# Mutating an antibody Fv against a DUF1127 protein

The target is a DUF1127 domain-containing protein from Alphaproteobacteria.

Target sequence: MALVHDIRLSESGFTKLKVKLSDAIARRKVYRQTLNELRSLNSRELDDLGMHRSMITRVAYEAAYGK

Starting Fv, with heavy (H:) and light (L:) chains each numbered sequentially: VH: EVQLVESGGGLVQPGGSLRLSCAASGFTLSDFDMNWVRQAPGKGLEWVSWISKDGSETYYADSVKGRFTISRDNAKNSLSLQMNSLRDEDTAVYYCARSRYVLGSEIMTVWGQGTTVTVSS VL: DIQMTQSPSSVSASVGDRVTITCRASQGIGSRLAWYQQKPGKAPKFLIYAGFVLRSGVPSRFSGSGSGTDFTLTISSLQPEDFATYYCLQSQSWPFTFGGGTKVEIK

The two are predicted to dock like this:
Amino acid sequence: MALVHDIRLSESGFTKLKVKLSDAIARRKVYRQTLNELRSLNSRELDDLGMHRSMITRVAYEAAYGK
Amino acid sequence: EVQLVESGGGLVQPGGSLRLSCAASGFTLSDFDMNWVRQAPGKGLEWVSWISKDGSETYYADSVKGRFTISRDNAKNSLSLQMNSLRDEDTAVYYCARSRYVLGSEIMTVWGQGTTVTVSS
Amino acid sequence: DIQMTQSPSSVSASVGDRVTITCRASQGIGSRLAWYQQKPGKAPKFLIYAGFVLRSGVPSRFSGSGSGTDFTLTISSLQPEDFATYYCLQSQSWPFTFGGGTKVEIK
């Protein structure tokens, strides 16, 4: 017996869920890419940009999710 | 310690030529993209030109394209701007600036103090 | 070319005032915008990049926001040392273009 997963899913509701998941995936991708880029910077590069390593996580989060 | 110094500015007649130089000290020029930015008297900033770290790519503002040539000599830690067919509207203070690409943006992190070009009859 | 419309062109304000400067791009630039400060007789220096990232050492009264076409630089409580001209720069596409500048003057 297969579990039917028609619980609270309509075509409109399914479409809204797909968009929500796709947006979440895209935002997480932005977060990870930003984090990786900033973490790859050496101390001289960070100093040139006026960025402390303590800022990197916050900047990556803000780039992905906003303030 | 990190410093950019422009030179070669002066008074020139319309249609004339000048070559600006930018000497870098305290850092290795080949690690950075380089820019020229100008500012006419009493006016705002205008980006003029950009050159990649290895000199393989260049871009110009429409107002100078075909007349100005950016170049670099990484062995001498220097940047140049050859300016031909000069016009009255080219009168400005010319800054060189090193830049770094980060988060999709080009950031001009260090600037020289500028050299003045005056194009006048 | 992407045009950057910066407003106001000047503002006269008192110490302690909140100052808001805007830049609008003629087409979407994502977050590829930087803010520069220039004092008379001096070369510009960057304050903010990627639309919102504050350079270390810049006072926290400065903040940047926006994405796409509309961007804002805010000074929450103006100080005497903040009297300068401010420029935005887009680096989404060639040629790079500055806004026209905003001169912040003491009232």
């Amino acid at each position: 017996m297969a579990l039917v997963h028609d619980i609270r899913l309509s075509e409109s509701g399914f479409t809204k869920l797909k968009v929500k998941l796709s947006d979440a995936i895209a935002r997480r991708k932005v977060y990870r890419q930003t984090l990786n880029e900033l973490r790859s910077l050496n101390s001289r590069e960070l100093d040139d940009l006026g960025m402390h390593r303590s800022m990197i996580t916050r900047v990556a989060y803000e780039a992905a999710y906003g303030k | 310690e990190v410093q950019l110094v422009e030179s070669g500015g002066g008074l020139v007649q319309p249609g004339g030529s000048l070559r600006l130089s930018c000497a870098a000290s305290g850092f290795t020029l080949s690690d950075f993209d380089m820019n020229w930015v100008r500012q006419a008297p009493g006016k705002g900033l205008e980006w003029v030109s950009w050159i990649s770290k290895d000199g393989s790519e260049t871009y110009y503002a429409d107002s100078v394209k075909g007349r100005f040539t950016i170049s670099r000599d990484n062995a001498k830690n220097s940047l140049s701007l050859q300016m031909n067919s000069l016009r009255d509207e080219d009168t400005a203070v010319y800054y060189c600036a090193r830049s770094r690409y980060v988060l999709g943006s080009e950031i001009m992190t260090v600037w020289g103090q500028g050299t003045t070009v005056t194009v006048s009859s | 070319d992407i045009q950057m419309t910066q407003s106001p062109s000047s503002v006269s304000a008192s110490v302690g005032d909140r100052v808001t400067i805007t830049c609008r791009a003629s087409q979407g630039i994502g977050s590829r915008l930087a803010w520069y400060q220039q004092k008379p007789g001096k070369a510009p220096k960057f304050l903010i990049y990627a639309g919102f990232v504050l350079r270390s050492g810049v006072p926290s009264r400065f903040s940047g926001s926006g994405s796409g076409t509309d961007f804002t630089l805010t000074i929450s409580s103006l100080q005497p040392e903040d009297f300068a001209t401010y420029y935005c720069l887009q680096s989404q596409s060639w040629p790079f273009t500055f806004g026209g500048g905003t001169k912040v003057e003491i009232k």

All structures and binding outcomes here come from computation rather than experiment.

## L:Phe52 to Leu

The first mutant changes L:Phe52 to Leu in the starting Fv, our initial template. This CDR-L2 ring rests against target Val59, Glu62 and Ala63. Introducing leucine lowers the predicted affinity, and the template stays. The mutant cannot be placed reliably, but leucine plausibly covers this helical surface less well than a broad ring.

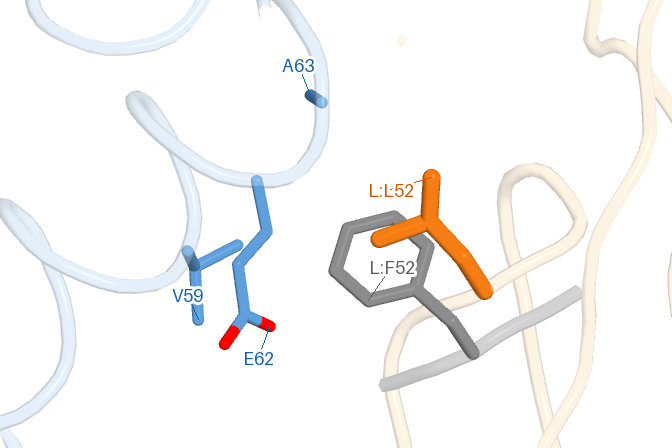
L:Phe52 to Leu, with the old side chain in gray, the new one in orange, and target Val59, Glu62 and Ala63 in blue. Dashes in these pictures mark polar contacts in a single prediction; the discussion ignores those that don't recur across predictions.

## H:Val102 to Gln and H:Val110 to Tyr

In CDR-H3, H:Val102, which packs against target Leu49, becomes Gln, while H:Val110, which grazes target Asp48, becomes Tyr. The pair leaves the modelled hold looser than the template's and is dropped. No dependable binding geometry emerges. A polar amide beside leucine or crowding by tyrosine could be responsible, but the effects cannot be separated.

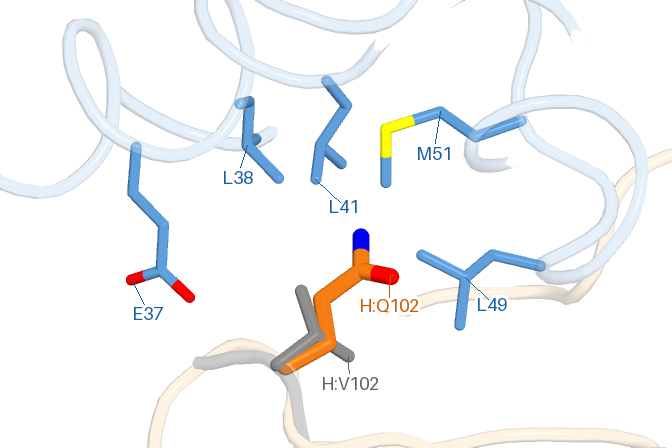
H:Val102 to Gln, overlaid on the template's pose, with target Glu37, Leu38, Leu41, Leu49 and Met51.

## L:Gln92 to Val

L:Gln92 to Val alters a CDR-L3 residue with no lasting target contact. Against the template, it likely ties on predicted binding and is not adopted. Valine makes no lasting contact either, which may explain the indifference.

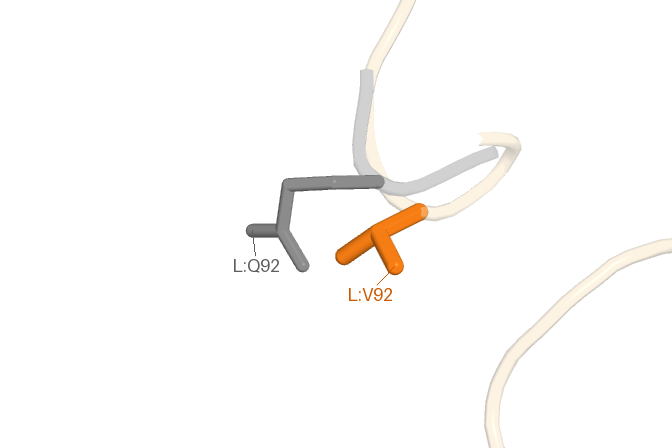
L:Gln92 to Val, with no target residue near enough to show.

## H:Tyr101 to Arg

H:Tyr101 to Arg puts a positive charge at a CDR-H3 position that does not consistently touch the target. Introducing it raises the predicted affinity, and this mutant becomes the template. Arginine also finds no consistent partner, so contacts do not explain the gain.

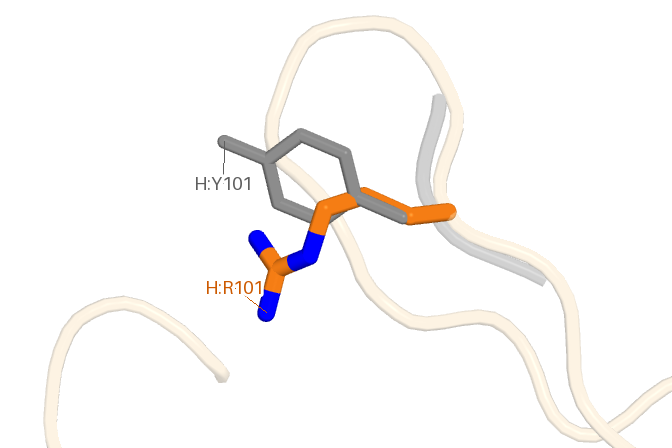
H:Tyr101 to Arg, with no target residue within drawing range.

## H:Arg100 to His

Next door, H:Arg100 lies against target Glu45 and Leu49 and forms salt bridges with target Glu45 and Asp48. Changing it to His leaves the predicted hold far looser, so arginine stays. The mutant's placement is uncertain. Histidine is shorter and mostly neutral, so it probably cannot bridge these acidic side chains.

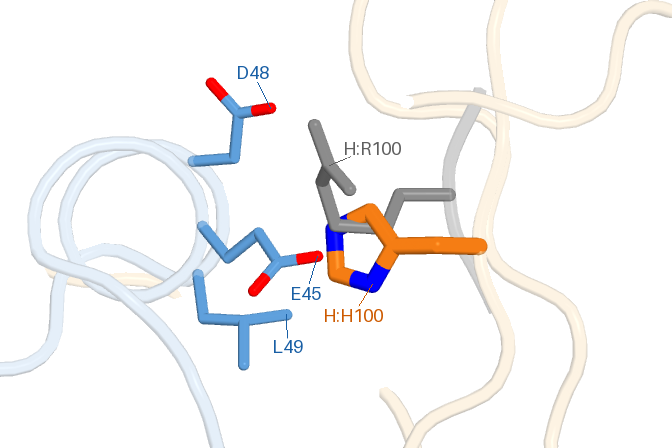
H:Arg100 to His beside target Glu45, Asp48 and Leu49.

## L:Leu54 to Val

L:Leu54 to Val shortens a CDR-L2 residue that only brushes target Gly50 and Met55. Against the template, it likely wins on predicted binding, and it is carried forward with H:Arg101. Valine brushes the same residues, so the contacts offer no explanation.

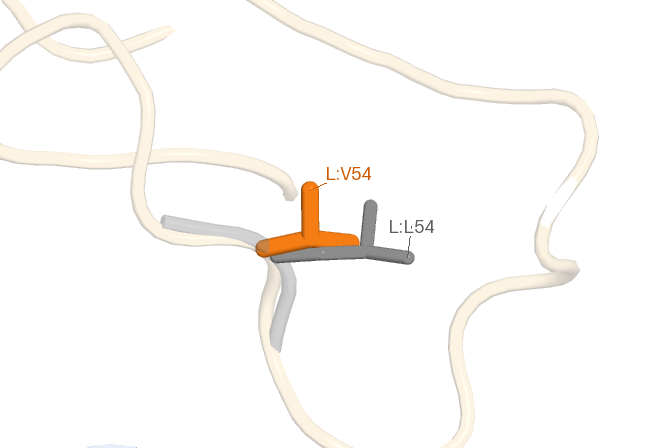
L:Leu54 to Val, with no target residue close enough to appear.

## H:Thr109 to Leu

H:Thr109, in CDR-H3, sits against target Asp48 and hydrogen bonds to it. Introducing Leu here sharply lowers the computed affinity, and the template is unchanged. No trustworthy pose results. Leucine is larger and lacks a hydroxyl, which likely makes it a poor neighbor for a carboxylate.

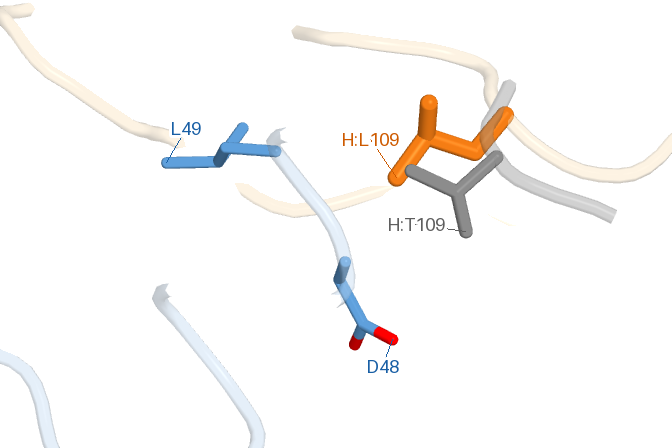
H:Thr109 to Leu near target Asp48 and Leu49.

## H:Arg98 to Leu

H:Arg98, also in CDR-H3, forms a salt bridge with the same target Asp48. Mutating it to Leu leaves the modelled hold much looser, and the mutation is discarded. Leucine makes no stable target contact, and the hydrogen bond from H:Thr109 to the aspartate disappears too. H:Phe32 now packs against the aspartate, but apparently cannot make up for the lost polar interactions.

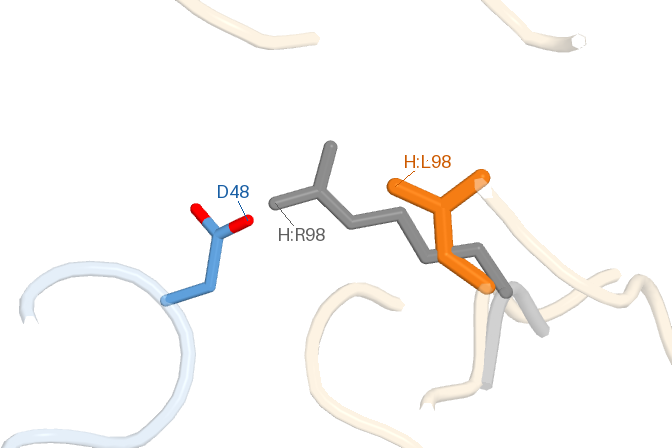
H:Arg98 to Leu with target Asp48.

## H:Thr109 to Tyr

H:Thr109 to Tyr replaces the hydrogen bond partner of target Asp48 with another hydroxyl-bearing residue. Against the template, it likely loses heavily on predicted binding, so threonine stays. The new contacts are unresolved. Taken with the leucine mutant, this suggests that the site needs its hydroxyl on a small side chain.

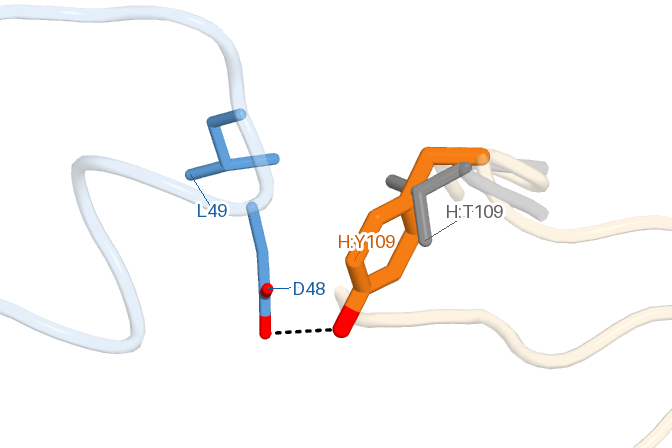
H:Thr109 to Tyr near target Asp48 and Leu49.

## H:Leu103 to Arg

H:Leu103, in CDR-H3, nestles against target Thr34 and Leu38, and its backbone hydrogen bonds to target Glu37. Introducing Arg greatly lowers the predicted affinity, and the template stands. The complex cannot be modelled with confidence, but forcing a charge into a largely nonpolar patch is a likely cost.

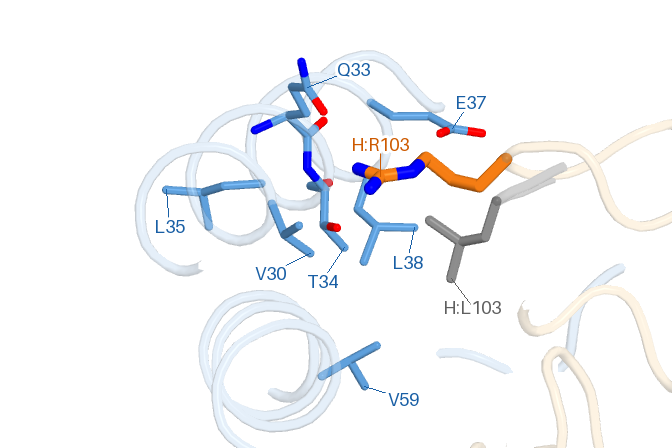
H:Leu103 to Arg, overlaid on the template's pose, among target residues including Thr34, Glu37, Leu38 and Val59.

## H:Leu103 to Val

H:Leu103 to Val offers the same patch a shorter nonpolar side chain. It leaves the computed hold looser than the template's and is not kept. Valine retains the contact with target Thr34 and the backbone bond to Glu37, but loses Leu38. Reach therefore seems to matter alongside hydrophobicity.

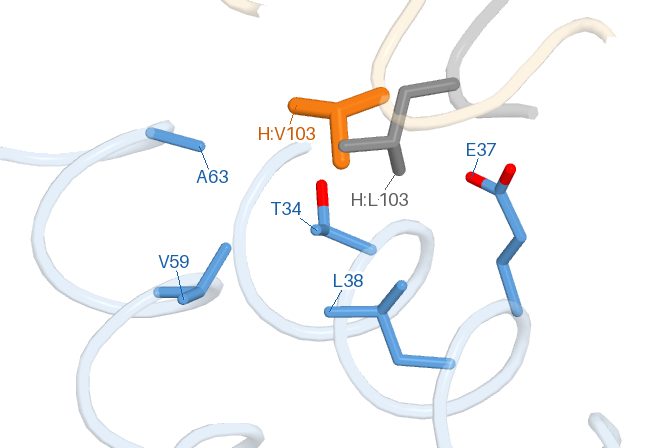
H:Leu103 to Val with target Thr34, Glu37, Leu38, Val59 and Ala63.

## H:Ile107 to Pro

H:Ile107 to Pro changes a CDR-H3 residue that just skims target Leu49. Against the template, it likely loses on predicted binding by a wide margin and is set aside. Proline still skims that leucine, but H:Arg100 no longer packs against it, while L:Arg55 gains contact with target Gly50. Proline restricts the backbone, so it may distort the loop that positions other side chains.

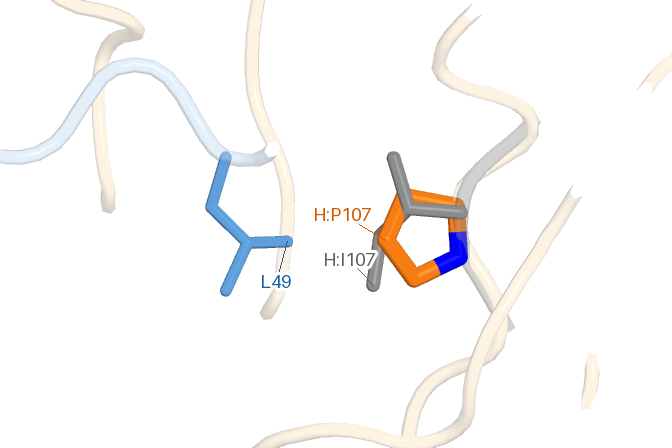
H:Ile107 to Pro beside target Leu49.

## H:Leu103 to Met and L:Val53 to Ile

This mutant combines H:Leu103 to Met, at the contact with target Thr34 and Leu38, and L:Val53 to Ile, where CDR-L2 meets target Val59. Introducing both raises the predicted affinity, and both join the template.

Methionine preserves leucine's interactions and also reaches target Val59. Isoleucine keeps its contact with target Val59 and adds Met51. Fuller nonpolar packing probably accounts for the gain, though neither mutation can be credited alone.

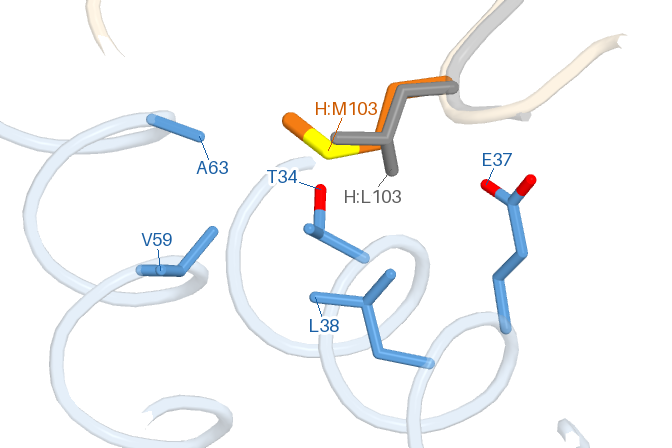
H:Leu103 to Met with target Thr34, Glu37, Leu38, Val59 and Ala63.

## H:Thr109 to Asn and L:Ile53 to Glu

Here H:Thr109, bonded to target Asp48, becomes Asn, and L:Ile53, lying against target Met51 and Val59, becomes Glu. Together they leave the expected hold far looser, and neither is kept. No clear pose is obtained. Asparagine may misplace the hydrogen bond, and glutamate brings charge to a hydrophobic surface; either or both could be costly.

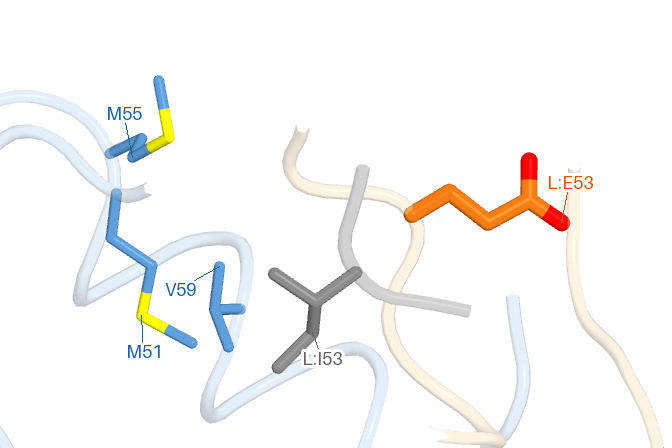
L:Ile53 to Glu near target Met51, Met55 and Val59.

## L:Tyr49 to Trp

The framework residue L:Tyr49 contacts target Leu49 and Met51 and hydrogen bonds to the backbone of that leucine. Against the template, changing it to Trp likely loses on predicted binding, so tyrosine remains. Tryptophan keeps the packing but not the hydrogen bond, and L:Ser56 stops packing against target His52. Tyrosine's hydroxyl appears to supply something a larger ring cannot.

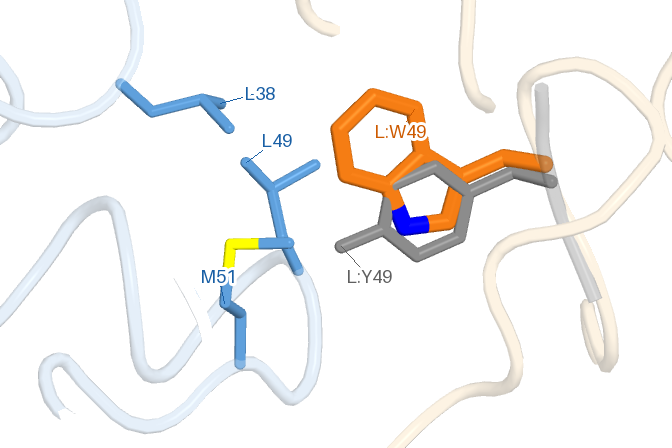
L:Tyr49 to Trp with target Leu38, Leu49 and Met51.

## H:Arg100 to Lys and H:Val102 to Leu

H:Arg100, which engages target Glu45, Asp48 and Leu49, becomes Lys, while H:Val102, also against target Leu49, becomes Leu. Introducing the pair steeply lowers the computed affinity, and the template is retained.

Lysine keeps its packing and salt bridge with target Glu45 but loses Asp48 and Leu49. The new leucine adds target Glu37, Leu38 and Leu41. Elsewhere, packing is lost between H:Met103 and target Leu38, and between L:Ser56 and target His52. The missing salt bridge may outweigh the added contacts, or leucine may displace its neighbors; this mutant cannot tell us which.

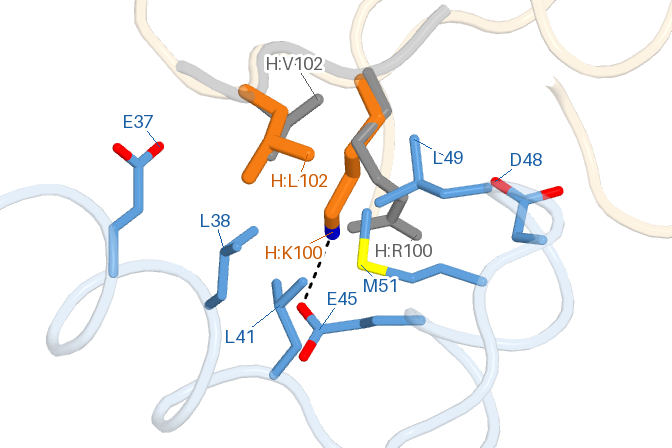
H:Arg100 to Lys and H:Val102 to Leu among target residues including Leu38, Glu45, Asp48 and Leu49.

## H:Arg100 to His in the current template

H:Arg100 to His again replaces the partner of target Glu45, Asp48 and Leu49, now with H:Met103, L:Ile53 and L:Val54 present. It leaves the predicted hold much looser and is rejected. The pose is once more uncertain, and the intervening mutations do not seem to relieve the need for arginine.

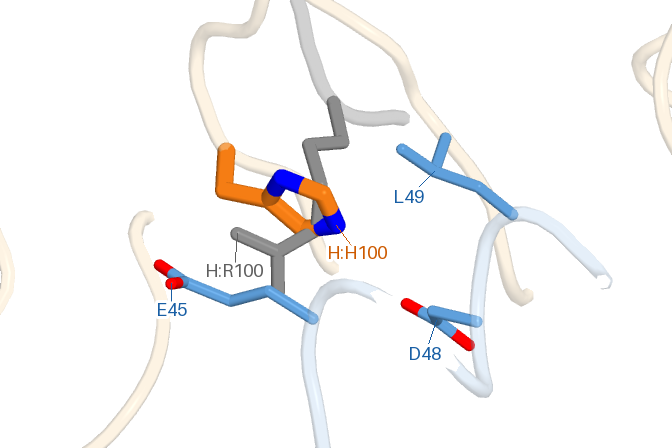
H:Arg100 to His with target Glu45, Asp48 and Leu49.

## The resulting design

The best design overall carries H:Tyr101 to Arg, H:Leu103 to Met, L:Val53 to Ile and L:Leu54 to Val. It is predicted to bind far better than the starting Fv, with moderate confidence in the modelled interface.

Final sequence: VH: EVQLVESGGGLVQPGGSLRLSCAASGFTLSDFDMNWVRQAPGKGLEWVSWISKDGSETYYADSVKGRFTISRDNAKNSLSLQMNSLRDEDTAVYYCARSRRVMGSEIMTVWGQGTTVTVSS VL: DIQMTQSPSSVSASVGDRVTITCRASQGIGSRLAWYQQKPGKAPKFLIYAGFIVRSGVPSRFSGSGSGTDFTLTISSLQPEDFATYYCLQSQSWPFTFGGGTKVEIK

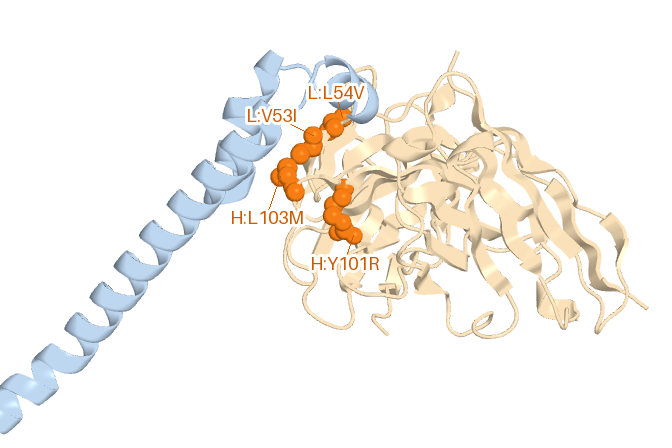
The whole final complex, with the target in pale blue, the binder in pale orange and side chains that differ from the start as orange spheres.

## What this target wants from a binder

The predictions favor precise polar partners for target Glu45 and Asp48: long, positive arginines at H:98 and H:100, and a small hydroxyl-bearing threonine at H:109. Every mutant that alters one of these fares far worse.

Around target Leu49 and Met51, the favored design supplies nonpolar packing from H:Val102, L:Phe46, L:Tyr49 and L:Ile53, with L:Tyr49 and L:Ser56 hydrogen bonding to the target backbone. The helix bearing target Val59 appears to prefer an aromatic ring at L:52. Target Thr34 and Leu38 suit a long, uncharged residue at H:103, with methionine doing best in combination with L:Ile53. H:Arg101 and L:Val54 are also favored, for reasons the contacts do not reveal.

The predictions argue against charge on the nonpolar patches, bulk at H:109, shortening at H:103, tryptophan at L:49 and proline at H:107. Above all, they favor keeping the interactions around target Asp48 intact, even when a mutant offers new packing in exchange.